A proline lodged in a helix, with leucine and isoleucine side chains for neighbours, is the most distinctive residue of this site. It belongs to the IIA component of a bacterial phosphotransferase (PTS) system, and the surface around it mixes hydrophobic patches with acidic side chains.

The target's sequence is: MKEMYQFIIATHGLFAEGIKNSIEIILGKFENLSTLSCYTDSNFNLKKEIDEILKKYNNKEVIVITDIFGGSVNNLFMEEIPLNKNIHLITGLNLPLVLNLLGEQENYLIPEELIQNSMEISSDAVKYCNLELTKTSKNEDEDF

The starting design, an 81-residue helical minibinder, is: SEYRHSKWFRFYKRILEVFVRNQIEAADDGDDDTQALKALLREILRRGIEALRRARSPVEEALVFGKYFPLLLEVRERMQQ

In silico complex, binder last:
């Protein structure tokens, strides 16, 4: 089965490989999920690696997820957006974001809709659980 | 007074569904032991979704997911033997 989307997780260091491992434990393997673990050796060439992976998937809708807004990895991917209509870039990688992208990919034929849906989960993903435990259901009206 | 499920309800439900679908699609057909494990995956999924529907808060939804997802992991481990 040929999938519409290609997902690329690109990070400073091994975060991309680590989060892919977590994804595989939770959802299993996806053939349309690739990683770039940037700056992992002395010969790493960021521009070359980005050019190669985008060329490989130039016939798919590509969703790139990077670690940090303003980092060199994200900045170079941002330079590709005006040049390539099939590239969609998200920064601020977290596990619920990618799990939702993968889990919902068959339900959204429009990339922007998949991304918007996934960002709604991601924007609520960081929780202070001590506070969450104080959030009780509103009392029902049980007055006498 | 009726609890509306959070956006996380769909997220938890989808994870359970995708996990089970991927495990069933990866397994060979025709083996009686494999078919029994596939049936067990489907039953755990059914019970998990039912329990998610009965949850009355976002914390309860999270706790239901934390109860049922490990059961699916155990079945996967048995299927990989």
């Amino acid at each position: 089965m040929k999938e519409m989307y290609q997902f690329i997780i690109a990070t400073h260091g091994l975060f991309a490989e680590g989060i892919k491992n977590s994804i595989e434990i939770i959802l299993g393997k996806f053939e349309n999920l690739s990683t770039l673990s940037c700056y992992t050796d002395s010969n790493f060439n960021l521009k070359k690696e980005i050019d190669e992976i985008l060329k490989k998937y130039n016939n798919k809708e590509v969703i790139v997820i990077t670690d940090i807004f303003g980092g060199s990895v994200n900045n170079l991917f941002m330079e590709e957006i005006p040049l390539n209509k099939n590239i969609h870039l998200i920064t601020g990688l977290n596990l619920p974001l990618v799990l939702n992208l993968l889990g919902e990919q068959e339900n959204y034929l429009i990339p922007e809709e998949l991304i918007q849906n996934s960002m709604e989960i991601s924007s609520d993903a960081v929780k202070y659980c001590n506070l969450e435990l104080t959030k009780t259901s509103k009392n029902e009206d049980e007055d006498f | 007074s009726e609890y509306r499920h959070s956006k996380w309800f769909r997220f938890y439900k989808r994870i359970l569904e995708v996990f089970v679908r991927n495990q069933i699609e990866a397994a060979d057909d025709g083996d009686d032991d494999t078919q029994a494990l596939k049936a067990l995956l489907r039953e755990i999924l059914r019970r998990g979704i039912e329990a998610l529907r009965r949850a009355r808060s976002p914390v309860e939804e999270a706790l239901v997911f934390g109860k049922y997802f490990p059961l699916l992991l155990e079945v996967r481990e048995r299927m990989q033997q």

Every structure here is computed, and every change in binding reflects how a prediction model rates the mutant's interface, with nothing measured. The binder's first helix lies across the site, from the target's P96 and I121 to its L27, while the third helix meets the target's I25 and I26. Each mutant is made from the running best and compared with it.

What happens with R21->K, in the binder's first helix, where the arginine forms a salt bridge with the target's E106? Predicted affinity is about the same. Lysine makes the same bridge, so either positive side chain seems to serve, and the starting design remains the running best.

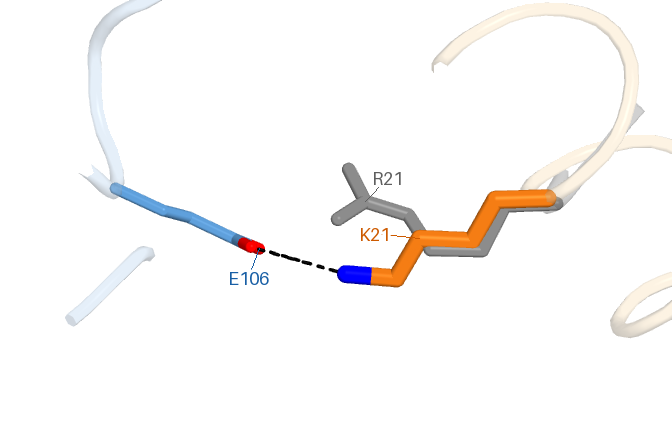
R21->K beside the target's E106, with the old side chain gray, the new one orange and the target's residues blue. Dashes in these pictures mark polar contacts in a single prediction; the description keeps to bonds found in a majority of the models.

How does the binder respond to R10->L, which replaces a first-helix arginine that lies against the target's E104 and pairs with its charge? The mutant ranks about level and is not kept. Leucine only grazes E104 and cannot form the salt bridge, which suggests that this pairing contributes little.

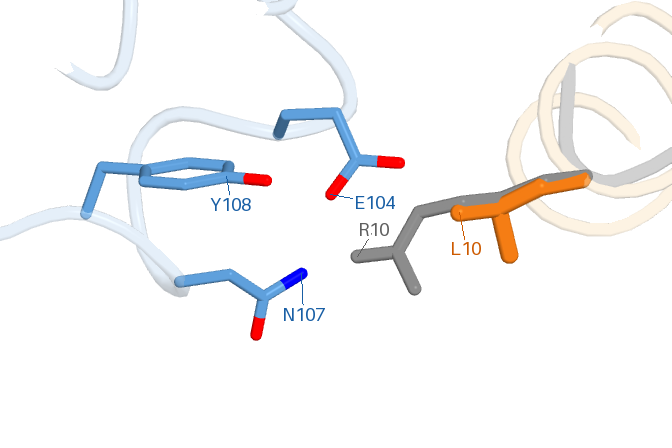
R10->L, with the target's E104, N107 and Y108.

And S1->A, at the binder's amino terminus, where the serine just brushes the target's E140? The modelled interaction is essentially unchanged. Alanine has no lasting contact with the target, but there was little to lose, and serine stays.

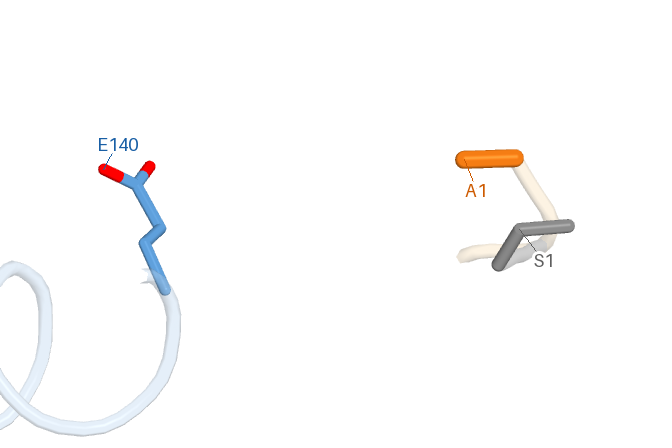
S1->A near the target's E140.

What follows when W8->Y and F11->S are made together in the first helix? The tryptophan rests on the target's P96, I121, D124, A125 and K127 and hydrogen-bonds to D124, while the phenylalanine covers its P96, L99, N100 and I121. Predicted affinity decreases sharply, and the pair is dropped. The model no longer places the binder with confidence, so no new contacts can be described. Shrinking both side chains probably strips much of the cover from P96 and I121, though their shares of the loss cannot be separated.

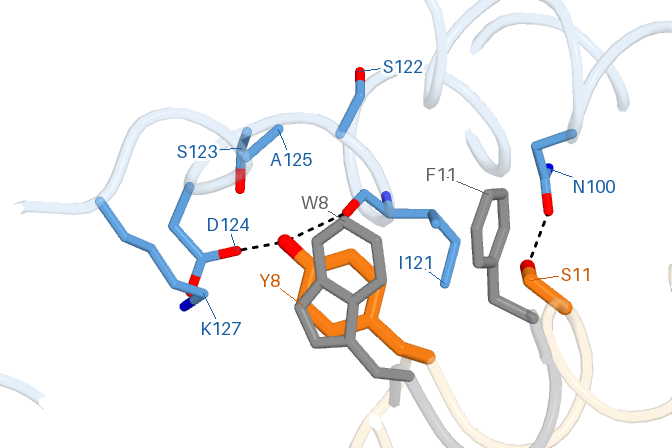
W8->Y and F11->S, with target residues including N100, I121, D124, A125 and K127.

What does R10->M do, putting a flexible, uncharged chain in place of the arginine paired with the target's E104? By the score it is neither superior nor inferior, and it is set aside. Methionine hardly reaches E104, and the binder's K7 loses its hydrogen bond to the backbone of the target's E120. As with leucine, the charge at position 10 looks dispensable.

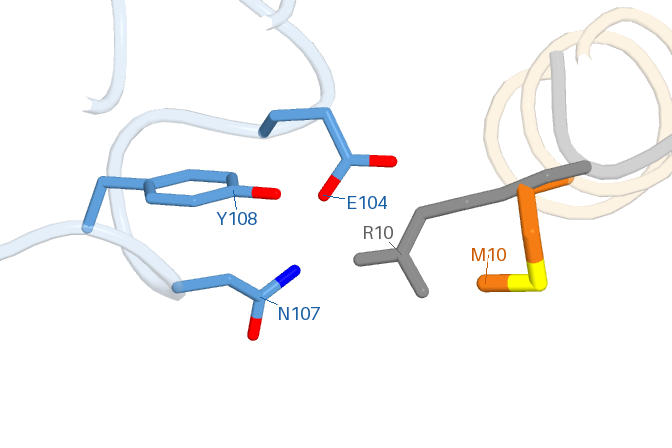
R10->M, with the target's E104, N107 and Y108.

How do W8->R and R14->V fare as a pair? The tryptophan spans the target's P96 and I121 and bonds to its D124, and the arginine, farther along the same helix, lies on the target's G103 and E104 with a salt bridge to the latter. The combination is computed to be unfavorable and is discarded. No reliable binding arrangement emerges. Arginine may be a poor substitute for a broad ring on hydrophobic surface, and valine may be too short at position 14, but either mutation could be responsible.

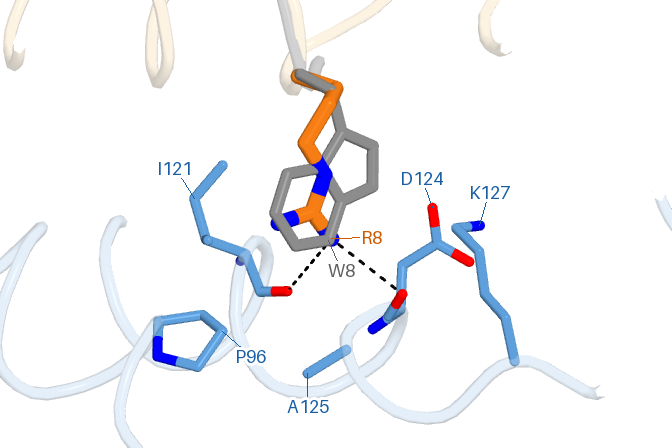
W8->R, with the target's P96, I121, D124, A125 and K127.

What comes of S1->Y, which sets an aromatic ring where the terminal serine skims the target's E140? The ranking hardly moves. Despite its greater reach, tyrosine finds no steady partner on the target, and it is not adopted.

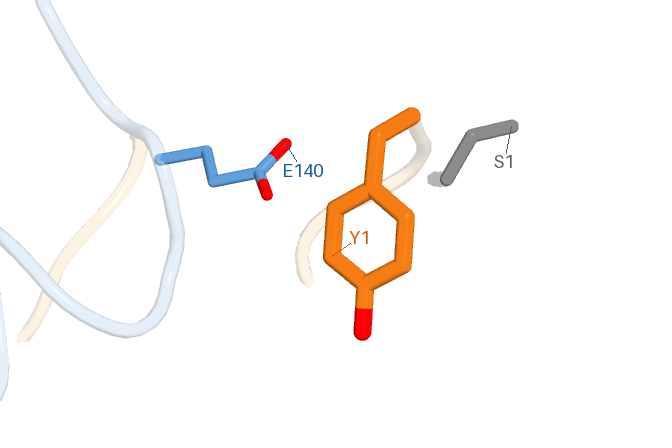
S1->Y near the target's E140.

And if that same serine, with its faint touch on the target's E140, undergoes S1->H? Again predicted affinity holds about steady, and the running best stands. Histidine makes no persistent contact, although elsewhere the binder's V59 settles against the target's T136. Small, aromatic and polar replacements all behave alike, so the terminus probably lies outside the working interface.

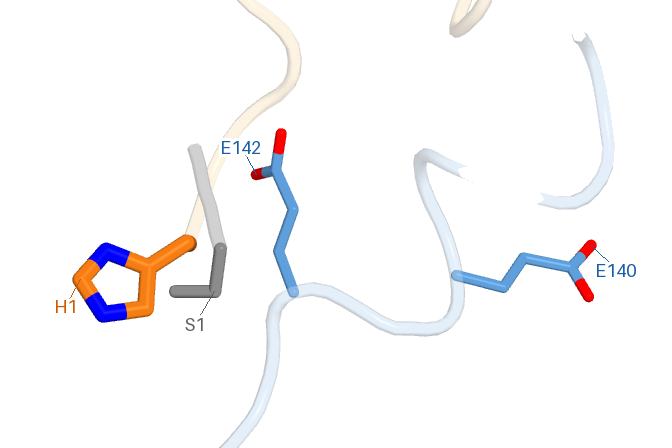
S1->H, with the target's E140 and E142.

What is the effect of W8->F together with A36->E? The tryptophan sits on the target's P96 and I121 and hydrogen-bonds to its D124, whereas the alanine, in the binder's second helix, has no regular target contact. The mutant ranks worse and is left behind. Its placement on the target is uncertain. Phenylalanine is smaller than tryptophan and has no ring NH to offer D124, which makes it the likelier cause, although the new glutamate cannot be cleared. Every mutant lacking W8 has lost ground, always with a second mutation present.

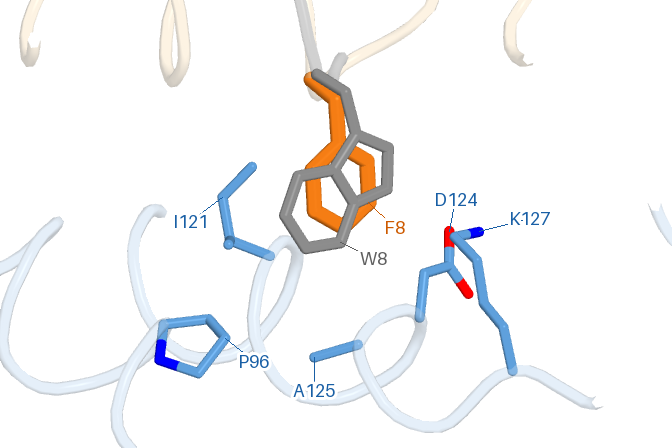
W8->F, with the target's P96, I121, D124, A125 and K127.

How about F69->W, in the third helix, where the phenylalanine leans on the target's I26? The modelled interaction gets weaker, so phenylalanine is retained. Tryptophan still meets I26 but gains no further partner, and the binder's K7 loses its bond to the backbone of the target's E120. The larger ring may fit awkwardly and shift the binder, though the contacts do not establish this.

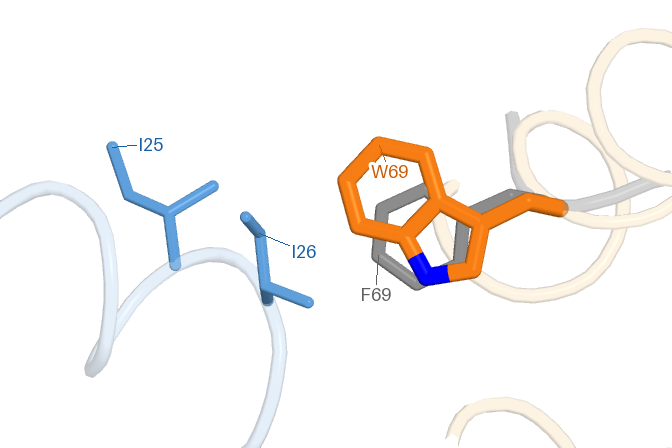
F69->W, with the target's I25 and I26.

What changes with V18->L, which lengthens a first-helix side chain resting on the target's L27? The computed effect is neutral, and valine stays. Leucine touches the target's G103 as well as L27. Meanwhile the binder's R14 trades its salt bridge with the target's E104 for one with E106 and hydrogen-bonds to the backbone of G103. There seems to be room for a larger hydrophobic residue, but no net reward for it.

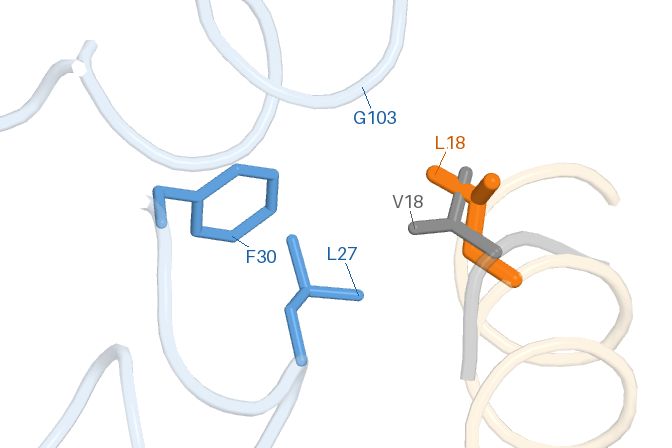
V18->L, with the target's L27, F30 and G103.

What about V59->M, in the third helix, where the valine is only just within reach of the target's E132 and L133? Predicted affinity increases, and this mutant becomes the running best. Methionine packs against E132. Its longer, flexible chain plausibly closes a gap that valine leaves open, lying along the nonpolar stem of the glutamate.

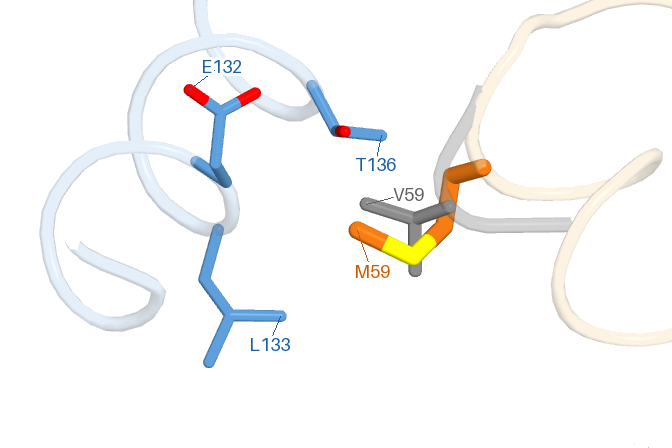
V59->M, with the target's E132, L133 and T136.

With M59 in place, what does D31->S do in a binder loop that makes no steady contact with the target? The mutant ranks about the same and is not carried forward. Serine also stays clear of the target, so the loss of this negative charge appears to matter little.

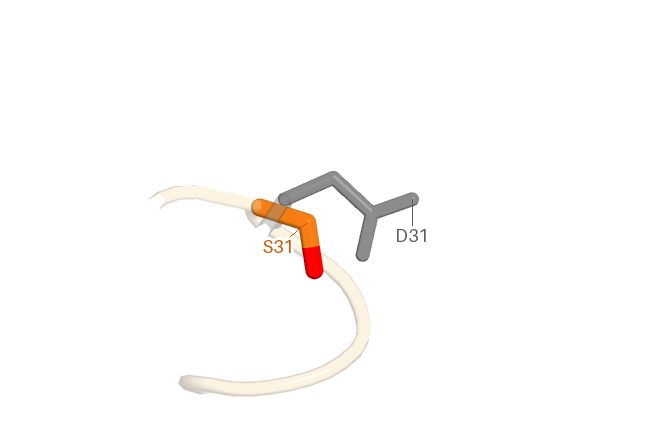
D31->S, with no target residue close enough to be drawn.

What is the result of F11->Y, which adds a hydroxyl to the ring covering the target's P96, L99, N100 and I121? The mutant is inferior by the score, and phenylalanine stays. Tyrosine touches the same residues, so the contacts alone do not explain the decline. A likely reason is that the hydroxyl enters a snug, largely nonpolar spot, where it gives up water without gaining a hydrogen bond.

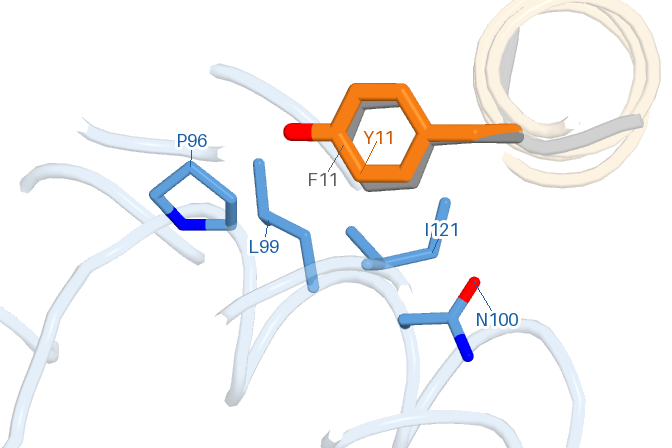
F11->Y, with the target's P96, L99, N100 and I121.

How does the design take R14->M combined with E60->A? The arginine lies across the target's G103 and E104 and bridges to E104, while the glutamate, in the third helix, has no stable target contact. The pair is computed to be favorable, and both mutations join the running best. Methionine keeps the packing on G103 and E104 without the salt bridge, and alanine stays off the target. The binder's I15 now reaches the target's I26, while its R10 stops packing against E104. A nonpolar chain may let the first helix seat more closely, or losing a negative charge may help near an acidic target, but neither mutation can claim the gain alone.

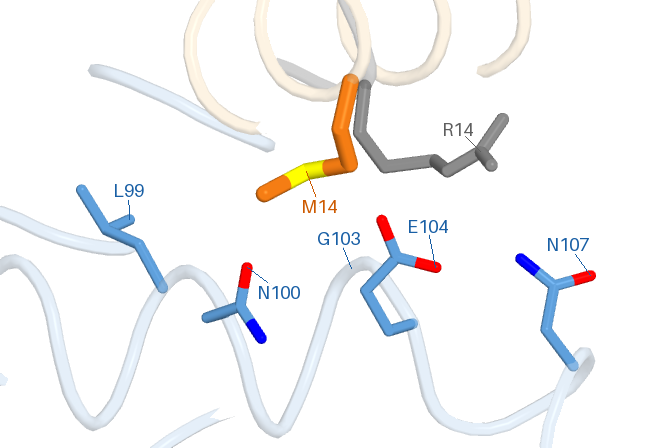
R14->M, with the target's L99, N100, G103, E104 and N107.

What if M14->R and M59->V restore two starting residues, replacing the methionines that lie on the target's G103 and E104 and on its E132? Predicted affinity decreases, and both methionines are kept. Arginine regains its salt bridge with E104, valine only skims the target's E132, L133 and T136, and the binder's I15 loses touch with the target's I26. The bridge does not make up for what is lost. Since M59 has already helped on its own, its removal could explain the drop, leaving the separate worth of M14 unsettled.

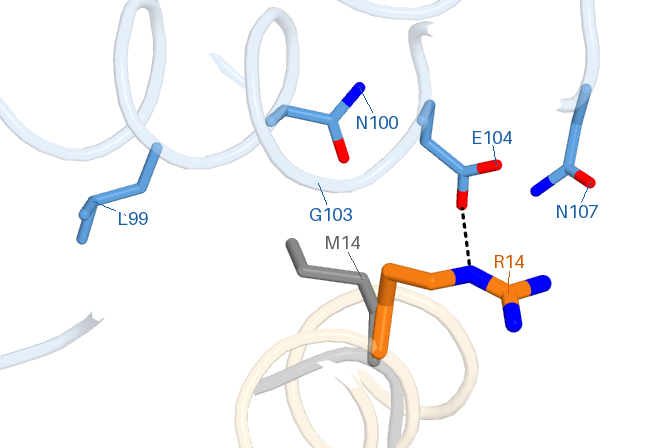
M14->R, with the target's L99, N100, G103, E104 and N107.

Where does F69->H lead, with a smaller, polar ring replacing the phenylalanine on the target's I26? The modelled interaction gets stronger, making this the new running best. Histidine preserves the packing and adds a hydrogen bond to the backbone of I26. Elsewhere, the binder's F19 meets the target's L27, its R76 bonds to the backbone of the target's E24, and its K7 again bonds to the backbone of the target's E120. Tryptophan also has a ring NH but made no such bond to I26, so the advantage probably lies in a compact ring that positions its polar group well.

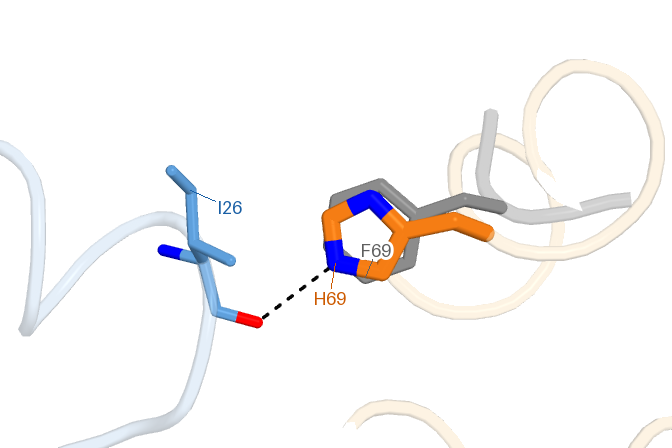
F69->H beside the target's I26.

What does a charge reversal, R76->E, do in the third helix, where the arginine rests on the target's I25 and hydrogen-bonds to the backbones of its E24 and I25? The mutant ranks worse, and arginine is retained. Glutamate holds no contact with the target. It is shorter, cannot donate hydrogen bonds to backbone carbonyls and may be repelled by E24, all of which would fit the loss.

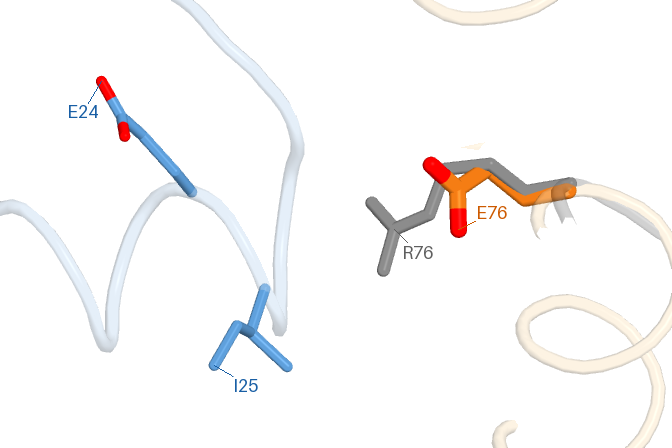
R76->E, with the target's E24 and I25.

And V18->A, which trims a valine that by now touches both L27 and G103 on the target? This is computed to be unfavorable, so valine stays. Alanine keeps L27 but loses G103. The binder's R21 also loses its salt bridge with the target's E106, while its R10 picks up a hydrogen bond to the target's Y108. Given that leucine was tolerated earlier, this spot seems to need at least a valine's worth of hydrophobic bulk.

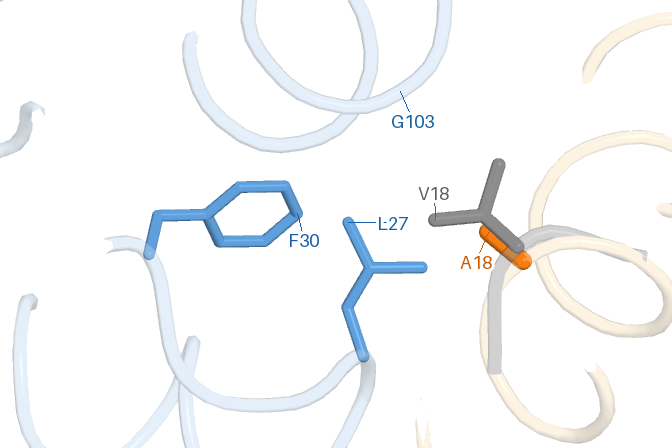
V18->A, with the target's L27, F30 and G103.

The best design overall carries R14->M, V59->M, E60->A and F69->H. It ranks far better than the start, and its interface is predicted with confidence.

Its sequence is: SEYRHSKWFRFYKMILEVFVRNQIEAADDGDDDTQALKALLREILRRGIEALRRARSPMAEALVFGKYHPLLLEVRERMQQ

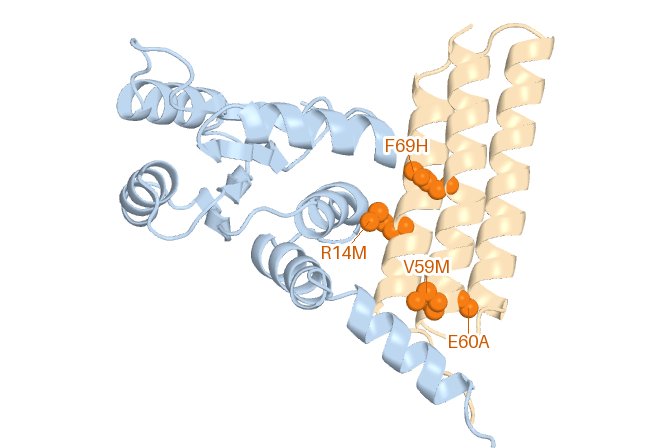
The whole final complex, with the target pale blue, the binder pale orange and the side chains that differ from the start as orange spheres.

What, then, does this target want from a binder? The predictions favor two aromatic anchors on the first helix, over the target's P96 and I121: a tryptophan at position 8 that also bonds to the target's D124, and a phenylalanine at 11. Farther along, they favor hydrophobic cover for the target's I26, L27 and G103, supplied by the binder's I15, F19 and a valine or leucine at 18. Methionine suits position 14, though its benefit is seen only alongside A60. The binder's K7 and N22 add hydrogen bonds to the target's backbone, and either arginine or lysine at 21 can pair with the target's E106.

On the third helix, the predictions favor side chains that both pack and bond to the backbone of the target's E24 to I26 stretch: a compact histidine at 69 and a long arginine at 76. Methionine is preferred to valine at 59, although its contact with the target's E132 is not a firm part of the final interface.

They disfavor a hydroxyl on the ring at 11, alanine at 18, tryptophan at 69, glutamate at 76 and, on the evidence of paired mutations, replacing W8. The changes tried at binder positions 1, 10 and 31 make little difference, and salt bridges to the target's E104 appear to count for less than close packing and well-placed bonds to its backbone.